Designing a minibinder against a bacterial DUF2281 domain-containing protein

The starting design was a 70-residue minibinder whose three helices lay against a mostly helical stretch of its target, a DUF2281 domain-containing protein from bacteria. All structures and binding effects described here came from computation, not from measurement.

Target sequence: MSTFEQILLREVATLPESRQADVLAFIRFLKISLPDKEKIRADFKEALRDAQETAKRLNITQEDIDAEIRAVRDGKE

Starting binder sequence: MSEEARRFLARLEFQEKWARFIRVLERGAAESGDPGDAEFAENFRRRFEAFSRVLEDQNDFTDEDARLEN

Backbone model:
């Protein structure tokens, strides 16, 4: 159990029982307020089609992509 | 290997694959000399970064996400 989880449980345990339902409601509200993954996925998928067309126009091949060496662990990326 | 570990590794592979594509796309756009191509590549990187951030923050990478490369 993380330090955050321990603190959260202590805070909830000191609440009157009638207020514990309010905590659950707030948590659910926070969850529905998260960025809409499905919308962001759809936006990326749409942009991907356009990027593939642009790559084709620029003569970027799968060989070019495969030859690109990942440098993340050896430098900035 | 746990299912969570499997999804974590798959997400990293997905992110690395598209990072490579983006680097090549940005290089090609710069070589074309067309500022519209450079702007497009930058915009695509921003959309990818937004998607990556959601995947990381919500810990929610699925097989459907992996199929986007099709």
């Amino acid at each position: 159990m993380s330090t955050f989880e321990q603190i959260l449980l202590r805070e909830v345990a000191t609440l009157p029982e009638s207020r514990q339902a309010d905590v659950l409601a707030f948590i659910r509200f926070l969850k529905i307020s998260l960025p809409d993954k499905e919308k962001i996925r759809a936006d990326f998928k749409e942009a991907l089609r356009d990027a593939q067309e642009t790559a084709k126009r620029l003569n970027i091949t799968q060989e070019d992509i495969d030859a690109e060496i990942r440098a993340v662990r050896d430098g900035k990326e | 290997m746990s299912e969570e570990a499997r999804r974590f590794l798959a997400r990293l592979e997905f992110q690395e694959k598209w990072a490579r594509f983006i680097r090549v796309l940005e290089r090609g756009a710069a070589e074309s000399g067309d500022p519209g191509d450079a702007e497009f590549a930058e915009n695509f990187r921003r959309r990818f970064e937004a998607f990556s951030r959601v995947l990381e923050d919500q810990n929610d990478f699925t097989d459907e996400d992996a199929r986007l490369e099709n």

On binder helix 1, W18, F21, V24 and L25 covered a largely nonpolar surface that included target L48, A51, A55, I60 and I65, while binder R20, R23 and R27 gathered around target E68. Helix 2 laid F40, F44, F48 and F51 along the target from I40 to T54. After it, binder D60, E64 and D65 formed salt bridges in the region of target K37 and R41, with binder L68 packed alongside. Residue numbers overlap between the chains, and each had its own F44.

Mutant 1. F48L+F61Q replaced two binder phenylalanines: F48 on helix 2, which rested against target F44, and F61 in a loop, which only grazed target K37. Here was the deal with this variant: it was predicted to bind far worse than the starting design. It could not be placed on the target with confidence, so there were no new contacts to read, and this mutant alone could not divide the blame between its edits.

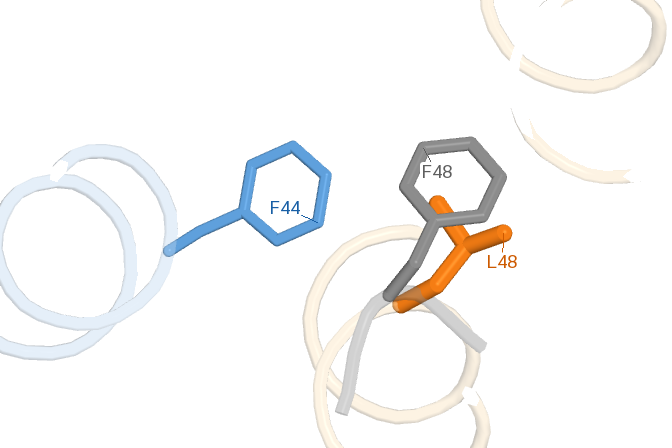
Binder edit F48L is shown beside target F44, with the old side chain in gray, the new one in orange and the target residue in blue. These views use one predicted model apiece and draw its polar contacts as dashes; the text goes by what most predictions agree on, which may be fewer bonds.

Mutant 2. L68R put arginine on binder helix 3, where leucine had lain against target R41, F44 and K45. The predicted effect on binding was strongly detrimental, and the starting design remained the running best. No reliable bound arrangement emerged. A reasonable inference is that a long, positively charged side chain was repelled by target R41 and K45.

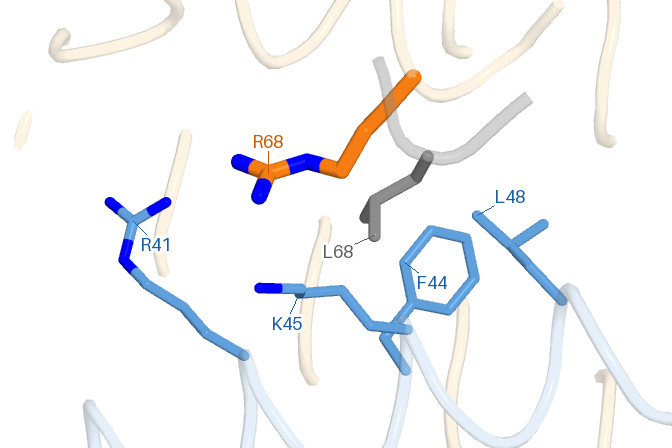
Binder edit L68R is shown with target R41, F44, K45 and L48.

Mutant 3. L68F exchanged the same binder leucine, next to target R41, F44 and K45, for an aromatic residue. For binding to the target, the edit was predicted to be detrimental, and it was dropped. The binder's placement was again uncertain. Being hydrophobic was evidently not enough here, perhaps because a rigid ring needed more room than the site offered.

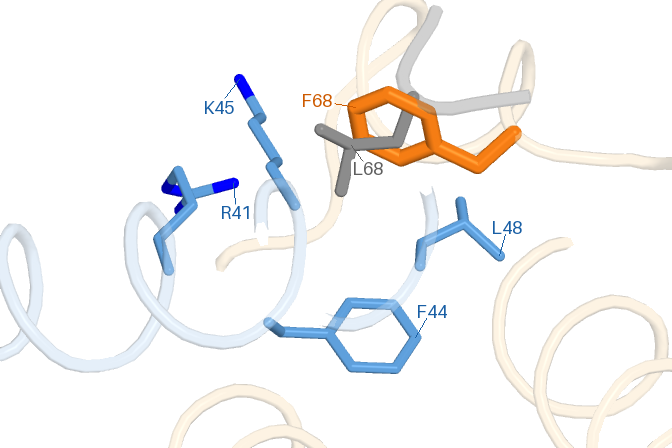
Target R41, F44, K45 and L48 are drawn around binder edit L68F.

Mutant 4. A50L enlarged an alanine on binder helix 2 that had only brushed target I40. This variant was expected to bind about as well as the running best and was not kept. The leucine did pack against target I40, but binder Q58 and D60 lost their hydrogen bonds to target P35 and K37, respectively, and binder D65 lost its salt bridge to K37. The gain and the losses may have cancelled.

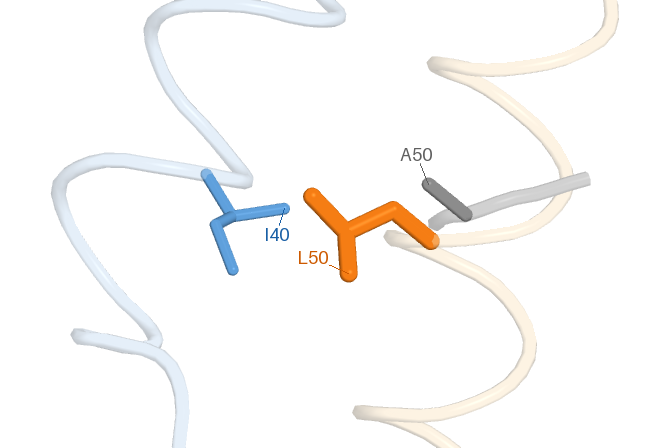
Binder edit A50L is shown next to target I40.

Mutant 5. F48L, now on its own, removed the binder ring that lay against target F44. Its computed effect on binding was severely detrimental, so the starting design stayed in place. There was no trustworthy complex to inspect, but the result showed that F48L could cause a large loss without F61Q. Leucine probably lacked the reach or the flat face needed to meet the target's ring from this position.

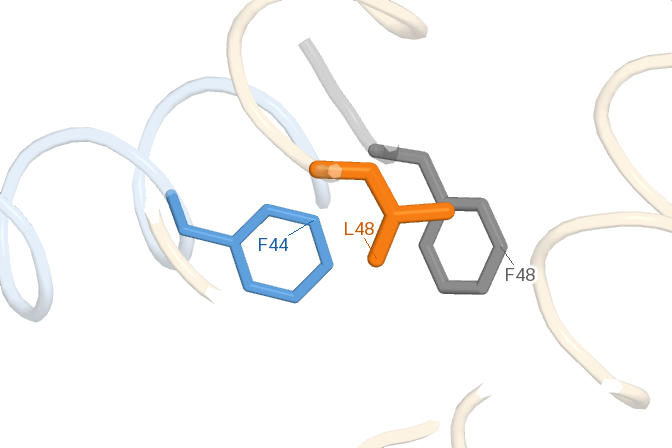
The single binder edit F48L is shown with target F44.

Mutant 6. F40A cut back a phenylalanine on binder helix 2 that had contacted target D50, A51 and T54. For binding to the target, this was predicted to be highly beneficial, and the mutant became the running best. The alanine hardly reached target T54, yet binder L25 now packed on target A51 and T54, and binder F14 met target F44. Some polar contacts with target P35 and K37 were lost. The large ring may have acted as a wedge that held helix 1 away from the target. A residue can make contacts of its own and still obstruct better ones.

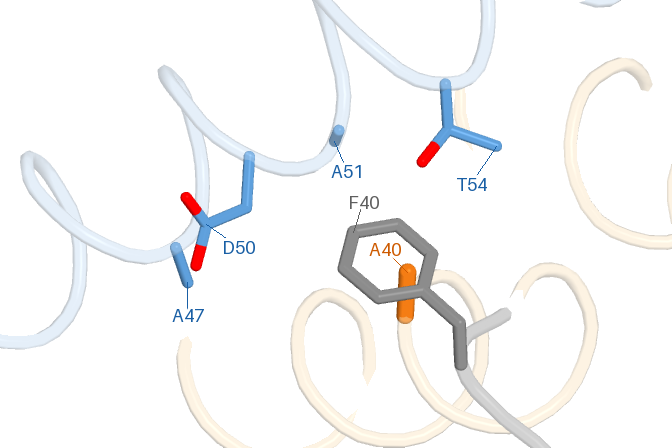
Binder edit F40A is shown with target A47, D50, A51 and T54.

Mutant 7. With F40A carried forward, F51Y added a hydroxyl to the binder ring that sat against target I40, R41 and F44. The variant was predicted to bind about the same and was set aside. Tyrosine kept that packing and hydrogen-bonded to target R41. Nearby, binder E64 gained a salt bridge to R41 while binder D60 lost one, which suggests that polar contacts were reshuffled with little net gain.

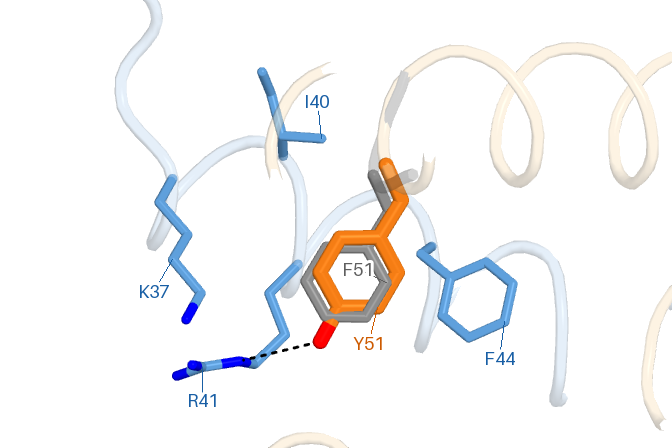
Binder edit F51Y is shown among target K37, I40, R41 and F44.

Mutant 8. D65W placed tryptophan on binder helix 3, where aspartate had formed a salt bridge with target R41. The modelled effect on binding was detrimental, and the edit was discarded. The tryptophan found no lasting partner on the target, binder D60 let go of target K37, and binder F14 left target F44. A small acidic side chain apparently suited this basic patch better than a bulky neutral one.

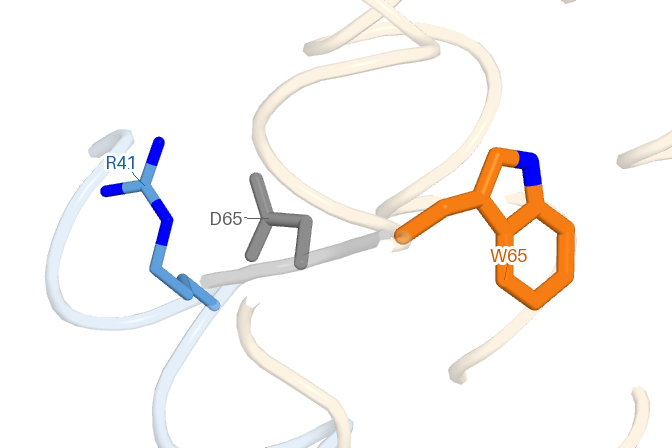
Binder edit D65W is shown beside target R41.

Mutant 9. F44L changed the binder's own F44, which lay on helix 2 against target F44, A47, L48 and A51. For binding, the edit was computed to be neutral, leaving the running best unchanged. Leucine reached the same target residues, while binder F21 added contacts with target L48 and Q52, and binder R47 with target F44. Unlike position 48, this site seemed to need only nonpolar bulk.

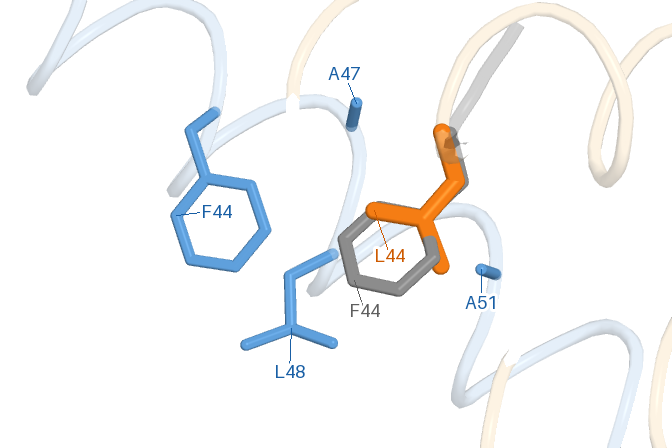
Binder edit F44L is shown with target F44, A47, L48 and A51.

Mutant 10. F44M put flexible methionine in place of that same binder ring, facing target F44, A47, L48 and A51. The variant was expected to bind about as well as the running best and was not adopted. Methionine preserved those contacts, and binder F21 again reached target L48 and Q52. This supported the idea that several hydrophobic shapes could fill the space.

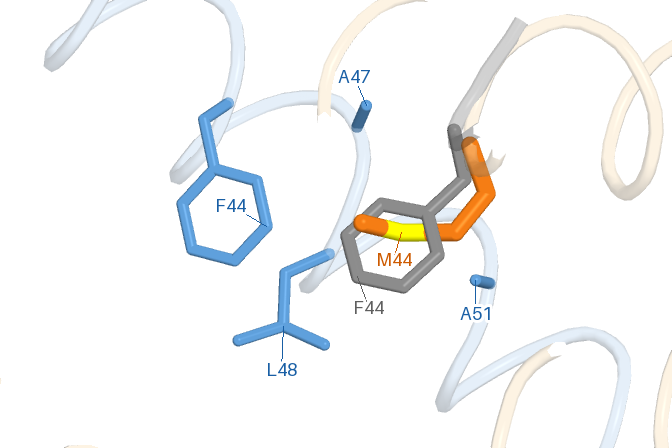
Target F44, A47, L48 and A51 are drawn around binder edit F44M.

Mutant 11. Q58M swapped a glutamine near the end of binder helix 2, then leaning on target K37, for a nonpolar residue of similar length. The predicted effect on binding was neutral, and glutamine stayed. Methionine also leaned on target K37, with no changes elsewhere, so the glutamine's amide was probably contributing little.

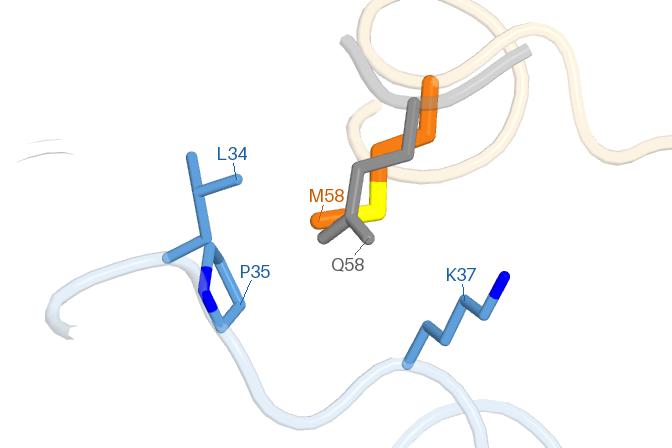
Binder edit Q58M is shown with target L34, P35 and K37.

Mutant 12. F51L shrank the binder side chain that touched target I40, R41 and F44. For binding to the target, it was modelled as neutral and was not carried forward. Leucine held on to target I40 and F44 but not R41. Binder V54 gained a contact with target P35, and binder D60 lost both its salt bridge to target K37 and an unfavorable approach to target E38. Covering target I40 and F44 may have been the main job of position 51.

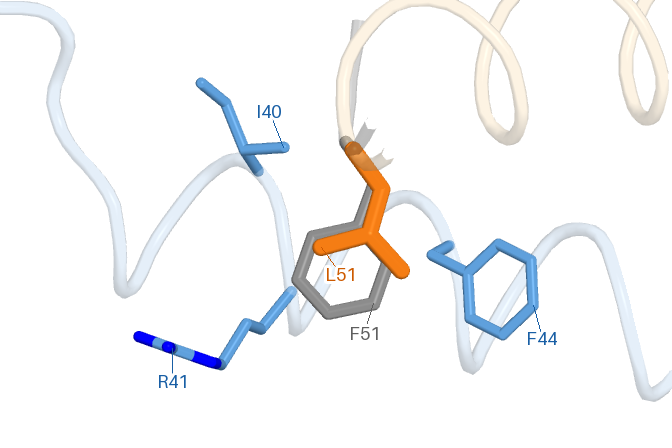
Binder edit F51L is shown against target I40, R41 and F44.

Mutant 13. L68E introduced a negative charge on binder helix 3, where the leucine of the running best contacted target F44 and K45. Here was the deal with L68E: it was predicted to bind better, and it joined F40A in the running best. The glutamate itself merely skimmed target L48, so its direct contacts did not explain the gain. Elsewhere, binder F21 reached target Q52 and binder V54 reached target P35, while binder D60 moved away from target E38 and R41 and made a backbone hydrogen bond to target K37. An acid may have suited the positive surroundings of target R41 and K45. That would fit the result with arginine, although arginine and phenylalanine were both tried before F40A was present.

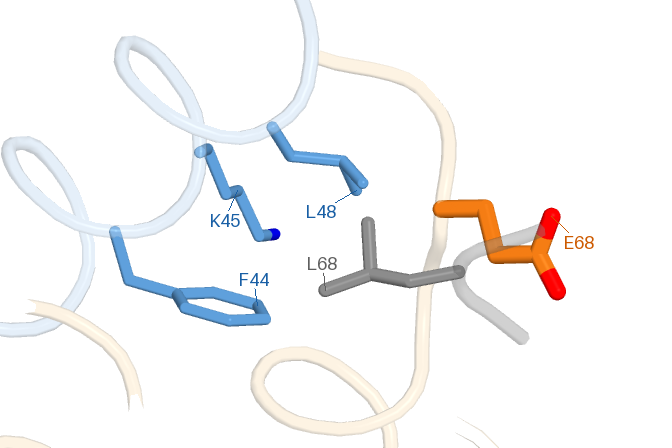
Binder edit L68E is shown with target F44, K45 and L48.

Mutant 14. R23W+N70E altered binder R23 on helix 1, which packed and formed a salt bridge with target E68, and the binder's terminal N70, which rested on target K45. The computed effect on binding was strongly detrimental, and neither edit was kept. Binder W23 made only glancing contact with target E68, as did binder E70 with target Q52. Binder R20 picked up target V72, but binder V24 lost target D64 and binder E64 lost target R41. Removing the charge pair at position 23 was a plausible cause, though neither edit was tested alone.

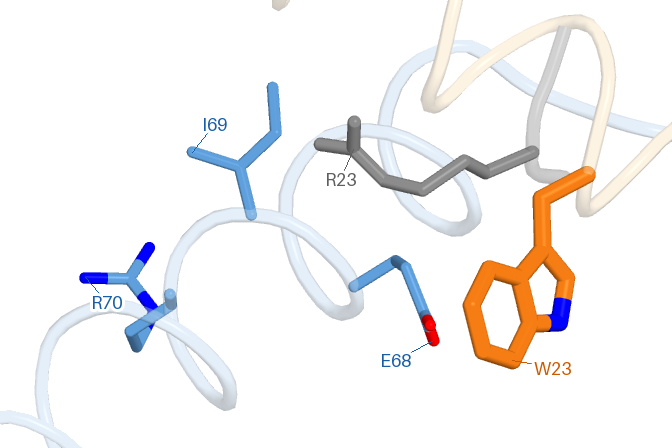
Binder edit R23W is shown with target E68, I69 and R70.

Mutant 15. R20A+E69L changed binder R20 on helix 1, which lay against target E68, and binder E69 on helix 3, which scarcely met target K45. For binding to the target, the pair was predicted to be beneficial, and both edits entered the running best. Binder A20 packed on target E68 and I69, and binder L69 on target F44 and K45. Binder E16 now touched target I69 and paired with target R73, and binder E68 formed a salt bridge with target K45, although a few packing contacts disappeared elsewhere. The alanine may have let helix 1 settle closer while the leucine added nonpolar cover, but their contributions could not be separated.

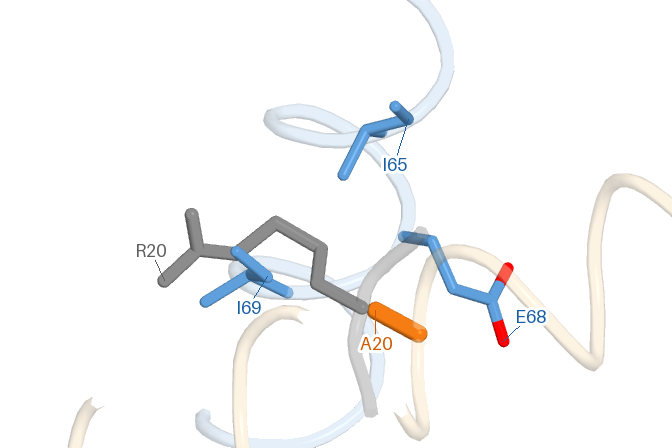
Binder edit R20A is shown with target I65, E68 and I69.

Mutant 16. F51Y was tried on the updated running best, where binder F51 still contacted target I40, R41 and F44. The variant was predicted to bind about the same, so phenylalanine remained. Tyrosine again kept the packing and hydrogen-bonded to target R41, and salt bridges appeared from binder D65 to target K37 and from binder E68 to target R41. Polar groups must shed water to pair up, which may be why the added bonds brought no clear benefit.

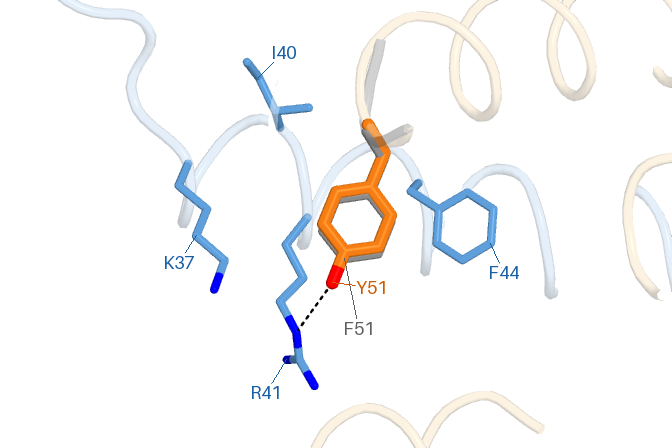
Target K37, I40, R41 and F44 are drawn around binder edit F51Y.

The best design of the series was mutant 15, which carried R20A+F40A+L68E+E69L. It was predicted to bind far better than the starting design, and its interface was modelled with confidence.

Final binder sequence: MSEEARRFLARLEFQEKWAAFIRVLERGAAESGDPGDAEAAENFRRRFEAFSRVLEDQNDFTDEDARELN

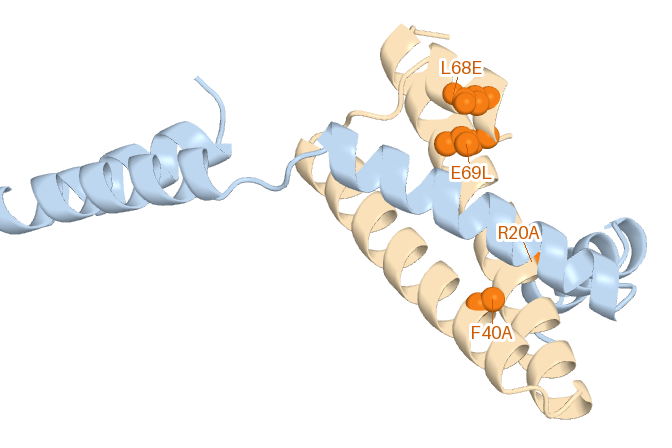
The whole final complex is shown with the target in pale blue, the binder in pale orange and the side chains that differ from the start as orange spheres.

Overall, the predictions favored hydrophobic cover along the target from I40 to I69, especially around target F44, which met binder F14, F44, R47, F48, F51 and L69. Binder position 48 strongly preferred phenylalanine to leucine. Position 44 accepted phenylalanine, leucine or methionine, and position 51 accepted phenylalanine, tyrosine or leucine. Binder W18, F21, V24 and L25 carried much of the remaining packing, though they were never varied. Alanine was strongly favored over phenylalanine at position 40, and alanine at 20 was favored together with leucine at 69.

Around that core, the predictions favored complementary charge: acidic binder residues at 60, 65 and 68 facing target K37, R41 and K45, and binder arginines at 23 and 27 near target E68. The best design also paired binder D37 with target R57 and binder E16 with target R73. On the binder, the predictions argued against a bulky ring at 40, leucine at 48, tryptophan at 65, arginine or phenylalanine at 68, and the combination R23W+N70E.